# Editing a nanobody against a DUF3024 protein

Our target is a DUF3024 domain-containing protein from Desulfuromonadia, and we may be looking at just one domain of it. The site combines strand residues, neighbouring loops and the end of the chain.

Target sequence: MALPELVKRSVETKLQRYCEQKVPSDVPLRILYTLRGNSVTIIESRPHYCENDRWVEVPVAQFRFSPEQRLWSLYWADRNLRWHPYEGLDPDPKIETLLQEIDRDPTCIFWG

Starting nanobody: DVQLVESGGGSVQAGGSLRLSCAASGKSILLFTMGWFRQAPGKEREGVAAGNFFYGKTYYADSVKGRFTVSLDNAENTVYLQMNSLKPEDTALYYCAANVEGRFRVEDEDAVDYWGQGTQVTVSS

Folding the sequences together gives this model.
């Protein structure tokens, strides 16, 4: 089920701000997001290390919204791109809480 | 495409210090994850330290935390491992390791894209 429209608009504004602030403009590295159904995926896009004009996208984090509970849950990707619940943060009604947690990254699982 | 050359290994008395260097050629390592593994005789190779320096993230095995420091000199395209308060159990062949996608966990050598040849560290009591 897709996010409610008011929630979607709020989430997109917050995600856009986070992605724009994360990386200096003078570095060829971009932070992006996708929104599919109730799931947001944070993605790092970087130039391929040897192929010109090729970009590599790597999933960093995923936020999953439960419409029933009205809570966001944080997930991390293992090296095989399988998603696992992040145990360092309980589900939270505010997506900002999840953004703050991935930015702080106390276990270095997201940016490390 | 990427070559890693370690240097700085040698013999030292317990309590001493050494600094290992890993000079990279071929590509800038600024956006790579760079790290150090070691293998003592008869043991499995283990992760020691790693850095995703662009994001300011560094990791250390519990056995070396507080004694070893990994750092990057971007201008020289070189990663260092400063080893202080060395112990006989630190004796091992030390390898520089790189992951070109900026994603490698210290404990997961399957993520390593490029290895150096290794440099020997011997710590006598």

Numbering runs sequentially along each chain, without an antibody scheme. Every structure here is predicted, and every effect on binding is judged from those models rather than measured.

At the start, the binder's CDR1 lies against target Leu29, Arg46 and Tyr49. CDR2 covers a hydrophobic patch around target Val23 and reaches the terminal Trp111 and Gly112, while CDR3 meets target Tyr49, Arg79 and Phe110. Each design edits the best design so far.

## Phe32Met, Gly102Asp and Arg103Leu

We begin with Phe32Met, Gly102Asp and Arg103Leu, and the design underperforms badly in silico. No reliable pose emerges. Originally, binder Phe32 rests on target Tyr49 and binder Arg103 hydrogen-bonds to the target's Phe110 backbone. Leucine's side chain cannot make that bond, though any of these edits could be responsible.

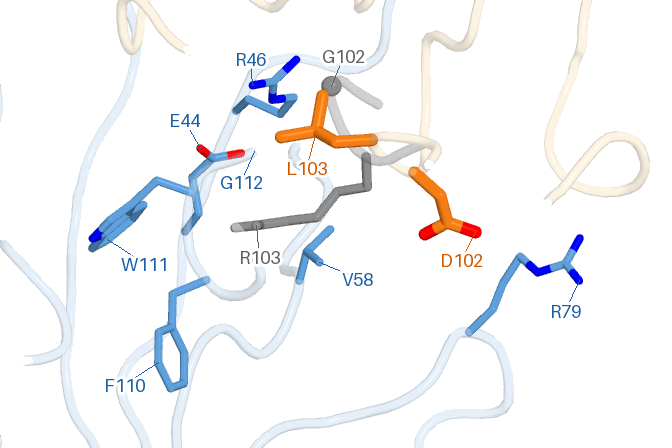
Arg103Leu and Gly102Asp, overlaid on the earlier pose near target Arg46, Phe110 and Gly112, with old side chains gray, new ones orange and target residues blue. Throughout, dashed lines are the polar contacts of just the one model drawn; a bond that most other predictions lack is treated as absent in the text.

## Lys57Asp and Phe104Gln

With Lys57Asp and Phe104Gln, the modelled interaction gets much weaker, and the binder's placement becomes uncertain. Its Lys57, in CDR2, had bonded to the target's Arg104 backbone and touched target Asp105. An aspartate there may suffer charge repulsion. Binder Phe104 only grazed the target, but could matter for CDR3's shape.

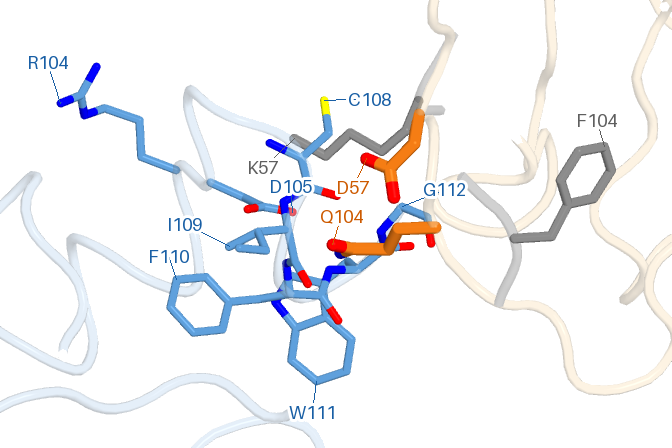
Lys57Asp and Phe104Gln, overlaid on the earlier pose near target Arg104, Asp105 and Gly112.

## Lys57Ser and Glu101Asn

Lys57Ser with Glu101Asn comes out about level in the prediction, and we do not keep it. Serine gives up the lysine's hydrogen bond, and asparagine stays at the interface's margin. Meanwhile, binder Arg103 gains a salt bridge to target Glu44, perhaps offsetting the loss.

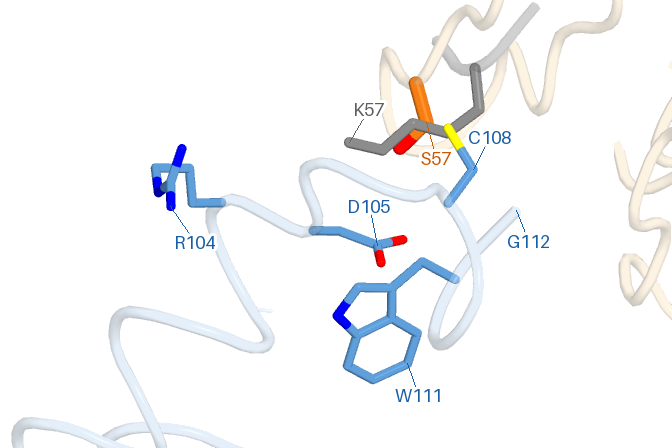
Lys57Ser beside target Arg104, Asp105 and Trp111.

## Leu31Phe, Asn52Ser and Tyr114Asn

Leu31Phe, Asn52Ser and Tyr114Asn come out far behind in the prediction, without a dependable pose. The original residues touched target Leu29, the target's Trp111 backbone and target Tyr49, respectively. Asparagine cannot replace tyrosine's broad ring, but with all three CDRs altered we cannot assign blame.

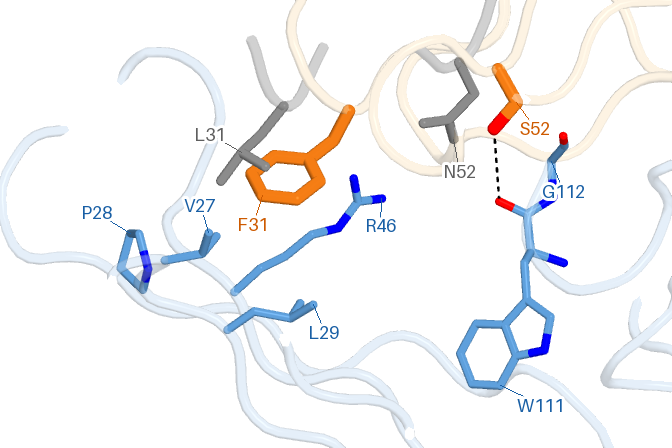
Leu31Phe and Asn52Ser with target Leu29, Arg46 and Trp111.

## Tyr55Ile, Arg103His and Arg105Ile

Next come Tyr55Ile, Arg103His and Arg105Ile, which greatly underperform in silico. The model finds no convincing arrangement. Binder Tyr55 had packed against target Lys22 and Trp111 while hydrogen-bonding to Glu44; isoleucine offers neither ring nor hydroxyl. Histidine also lacks the reach of binder Arg103.

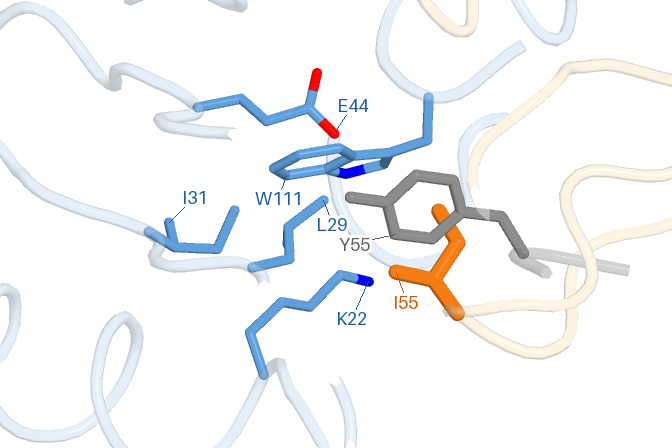
Tyr55Ile among target Lys22, Glu44 and Trp111.

## Leu31Tyr, Phe54Asn and Arg105Ser

The modelled interaction gets weaker with Leu31Tyr, Phe54Asn and Arg105Ser, and the pose is again doubtful. Binder Phe54 had covered target Val23, Val27 and Leu29. A small polar amide seems poorly suited to that greasy patch, although the other edits may contribute.

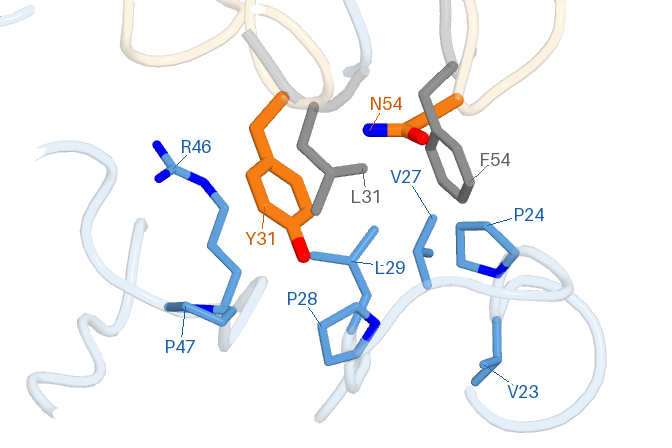
Leu31Tyr and Phe54Asn near target Val23, Val27 and Leu29.

## Leu31Phe and Val100Thr

Leu31Phe with Val100Thr outperforms the starting design in silico, and both edits carry forward. Phenylalanine keeps the contact with target Leu29 and the backbone bond to Arg46, and extends onto Pro28. Threonine, in CDR3, still touches target Tyr49 and adds a backbone hydrogen bond involving Arg46. Either gain could help, and Phe31 is evidently tolerated in this company.

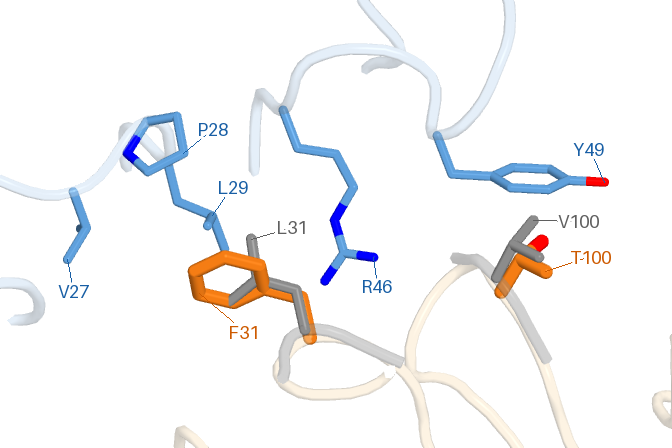
Leu31Phe and Val100Thr against target Pro28, Leu29, Arg46 and Tyr49.

## Phe32Thr, Tyr55Ile and Gly102Asp

Phe32Thr, Tyr55Ile and Gly102Asp fall far behind the best design so far in the prediction. With no trustworthy pose, we can only reason from what is removed: the rings that met target Tyr49 and Trp111, and a glycine that may give CDR3 needed flexibility.

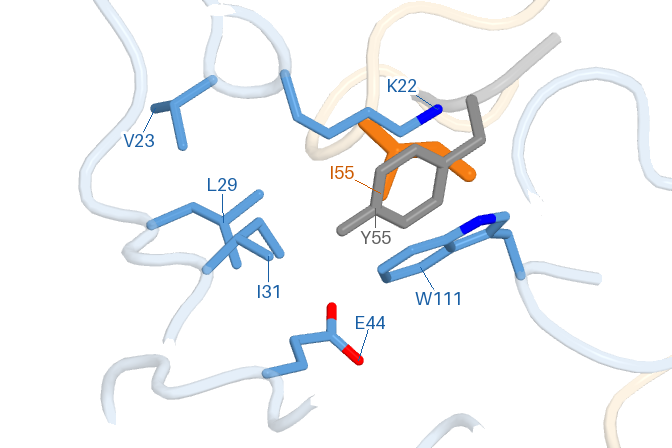
Tyr55Ile near target Lys22, Val23, Glu44 and Trp111.

## Tyr55Gln and Arg103Gln

Under Tyr55Gln and Arg103Gln, the modelled interaction weakens sharply and no clear pose survives. Glutamine can hydrogen-bond, but lacks both tyrosine's flat surface against target Trp111 and arginine's reach past target Val58 to Phe110. Polarity alone appears insufficient at one or both positions.

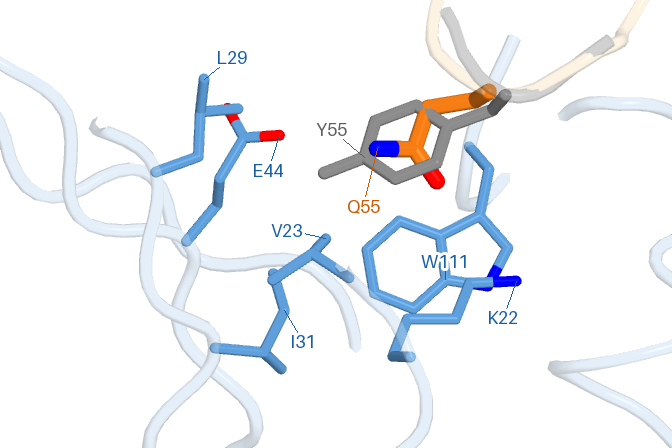
Tyr55Gln, overlaid on the earlier pose near target Lys22, Glu44 and Trp111.

## Lys27Arg, Asn52Val and Thr100Val

The design with Lys27Arg, Asn52Val and Thr100Val underperforms in silico. Arginine touches target Tyr49 and Cys50, and Val100 retains threonine's contacts, so the backbone bond there needs no hydroxyl. Val52, however, loses the hydrogen bond to the target's Trp111 backbone. That may be the cost, though binder Phe31 also loses its bond to target Arg46.

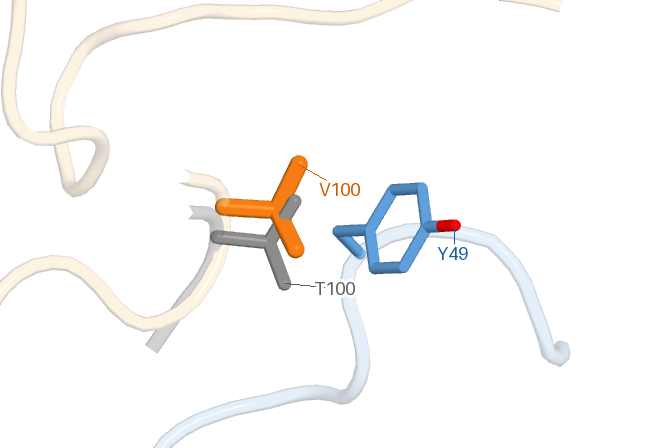
Thr100Val beside target Tyr49.

## Lys27Leu, Thr100Asp and Arg103Val

Lys27Leu, Thr100Asp and Arg103Val leave the modelled interaction much weaker, with no settled placement. Binder Lys27 and Thr100 both lay against target Tyr49, where aspartate's charge may be awkward. Valine also cannot reproduce binder Arg103's bond to the target backbone.

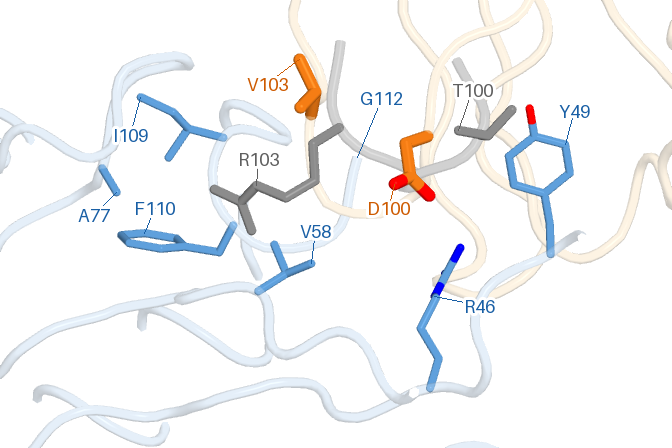
Arg103Val and Thr100Asp, overlaid on the earlier pose near target Tyr49, Val58 and Phe110.

## Asn52Gln and Asp108Leu

Asn52Gln and Asp108Leu come out far behind in the prediction, and the pose is unresolved. Glutamine's extra carbon may misplace the amide that bonded to the target's Trp111 backbone. Leucine removes a negative charge near target Arg79, although that contact was only glancing.

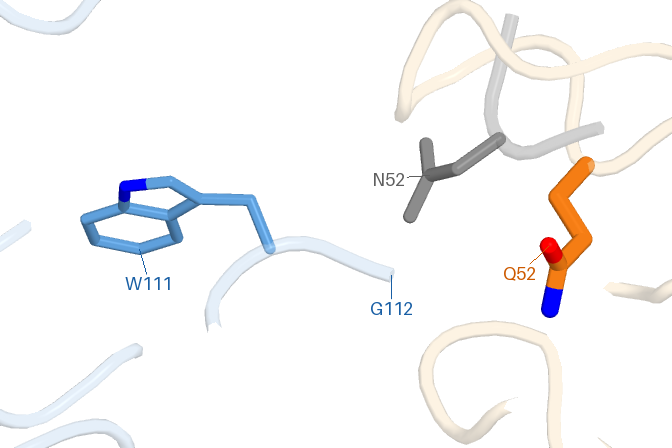
Asn52Gln beside target Trp111 and Gly112.

## Phe31Leu and Asn52Ser

With Phe31Leu and Asn52Ser, the design underperforms in silico. Serine preserves the bond to the target's Trp111 backbone, but leucine loses the packing on target Pro28 and Leu29. That argues for the larger ring at binder position 31, though binder Lys57 also slips off target Trp111 and Gly112.

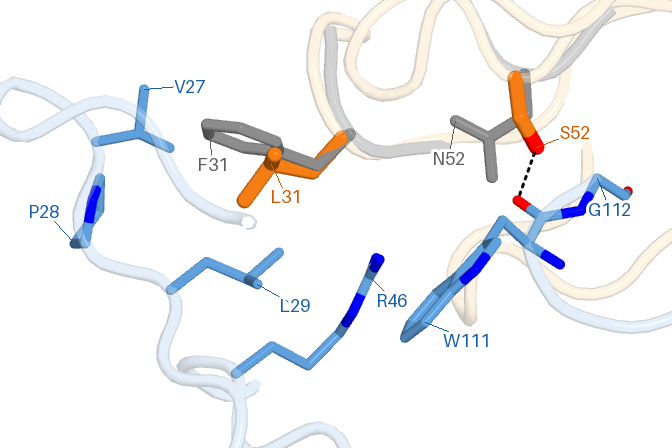
Phe31Leu and Asn52Ser with target Pro28, Leu29 and Trp111.

## Phe104Tyr, Arg105Val and Tyr114Phe

The modelled interaction gets stronger with Phe104Tyr, Arg105Val and Tyr114Phe, and we keep these CDR3 edits. Tyr104 settles against target Gly112, which phenylalanine only brushed, while Val105 makes no lasting contact. Phe114 still packs on target Tyr49 without the old hydrogen bond, suggesting that the ring matters more than the hydroxyl. Binder Tyr55 also gains contact with target Val23.

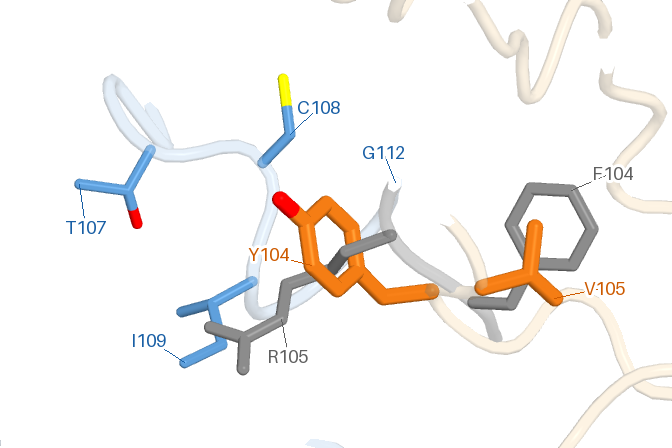
Phe104Tyr and Arg105Val near target Ile109 and Gly112.

## Thr33Ser, Lys57Ser and Glu101Asn

Thr33Ser, Lys57Ser and Glu101Asn underperform by a wide margin in silico. Binder Thr33 had bonded to the target's Gly112 backbone; Ser33 loses touch, and Ser57 bonds there instead. Asn101 bonds to target Arg46, while binder Tyr104 leaves Gly112. Because the edits at 57 and 101 were neutral together earlier, suspicion falls on Thr33Ser, though the background has changed.

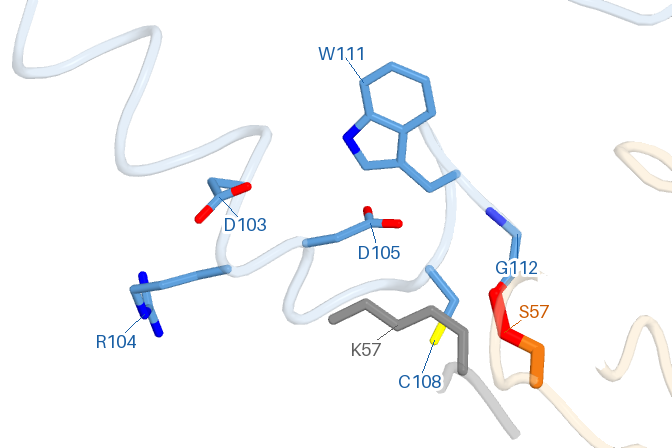
Lys57Ser near target Asp105, Trp111 and Gly112.

## Phe32Val, Thr100Ile and Arg103Phe

In the prediction, Phe32Val, Thr100Ile and Arg103Phe come out far behind, lacking a credible pose. The first two alter the packing around target Tyr49. The third replaces a flexible, charged chain beside target Val58 with a rigid ring. Hydrophobicity alone does not seem to be enough.

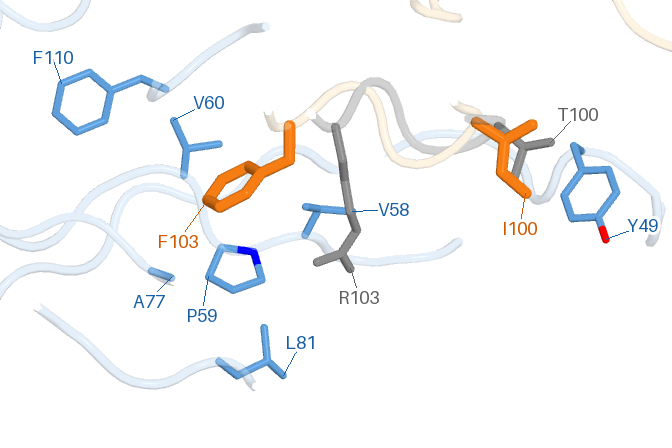
Arg103Phe and Thr100Ile near target Tyr49, Val58 and Phe110.

## Arg103Phe and Tyr104Leu

Arg103Phe with Tyr104Leu makes the modelled interaction far weaker, again with an uncertain pose. The original binder residues rested on target Val58 and Gly112. Every replacement of Arg103 so far has lost the pose, which suggests it anchors CDR3, but it has never changed alone.

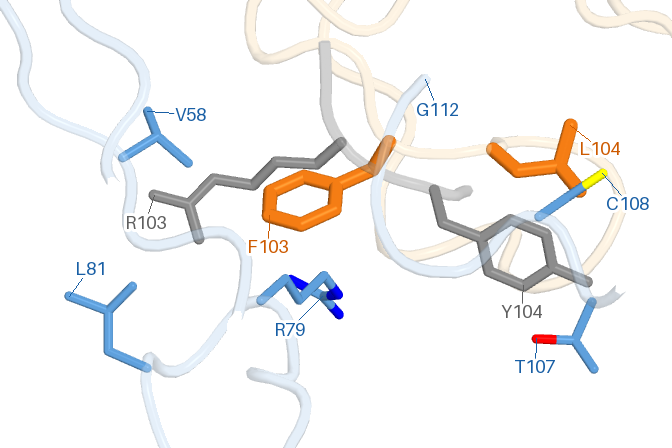
Arg103Phe and Tyr104Leu near target Val58, Arg79 and Gly112.

## Phe32Trp, Lys57Ser and Glu101Asn

Phe32Trp, Lys57Ser and Glu101Asn come out far ahead in the prediction, and all carry forward. Tryptophan presents a larger ring to target Tyr49. Ser57 trades lysine's bond to the target's Arg104 backbone for one to Asp105, and Asn101 shifts from target Val56 to Val58.

These last two edits also accompanied Thr33Ser, with the opposite result. Having Trp32, retaining Thr33, or both therefore seems decisive, though we cannot credit tryptophan alone.

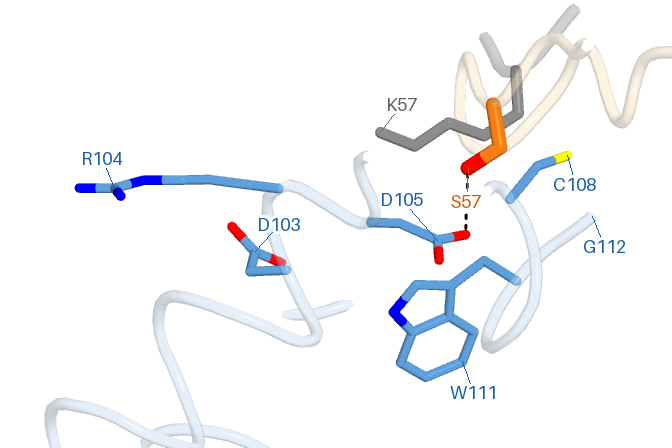
Lys57Ser beside target Arg104, Asp105 and Trp111.

## Leu30Ile and Glu107Tyr

Leu30Ile with Glu107Tyr outperforms the best design so far in silico, and we keep both. Binder position 30 has no steady contact before or after. Glu107 had none either, but tyrosine hydrogen-bonds to the target's Thr107 backbone and packs on Ile109. That new foothold is the likelier explanation.

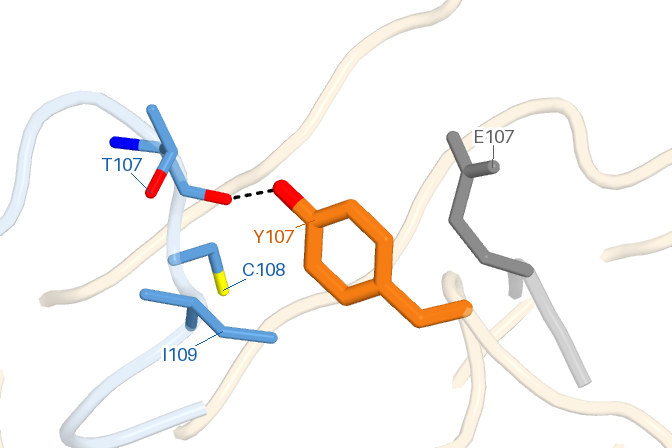
Glu107Tyr against target Thr107, Cys108 and Ile109.

## What this target wants

That last design is the best overall, far ahead of the start in the prediction and with a confidently modelled interface.

Final nanobody: DVQLVESGGGSVQAGGSLRLSCAASGKSIIFWTMGWFRQAPGKEREGVAAGNFFYGSTYYADSVKGRFTVSLDNAENTVYLQMNSLKPEDTALYYCAANTNGRYVVYDEDAVDFWGQGTQVTVSS

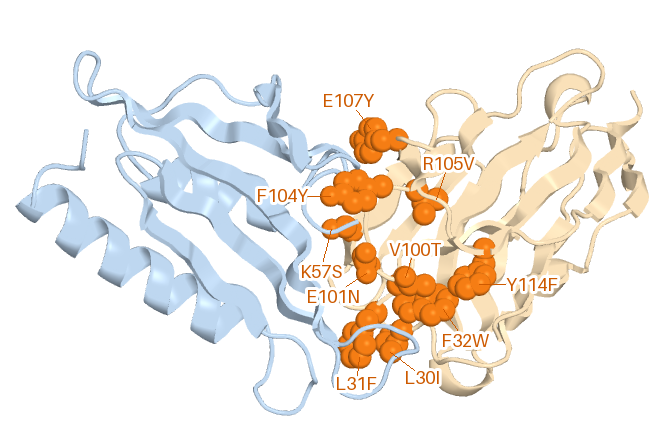
The final complex, with the target pale blue, the binder pale orange and side chains that differ from the start as orange spheres.

The predictions favor aromatic rings on the target's hydrophobic surfaces. Binder Phe31 and Phe54 cover the patch around target Val27 and Leu29, while binder Trp32 and Phe114 meet target Tyr49. Binder Tyr55 combines packing on target Trp111 with a hydrogen bond to Glu44.

Around the target's tail, they favor well-placed hydrogen bonds. Binder Asn52 bonds to the backbone of target Trp111, binder Arg103 to that of Pro59, Ile109 and Phe110, and binder Tyr107 to that of Thr107. Binder Thr33 and Tyr104 meet target Gly112, and a small serine at binder position 57 reaches target Asp105. Nearby, binder Asp108 and Asp110 form salt bridges with target Arg79.

They disfavor removing the rings at binder positions 32, 54 and 55, replacing Arg103, Asn52 or Thr33, and introducing aspartate at 57, 100 or 102. Since these edits always came in groups, the evidence is firmer for the combinations than for any single residue.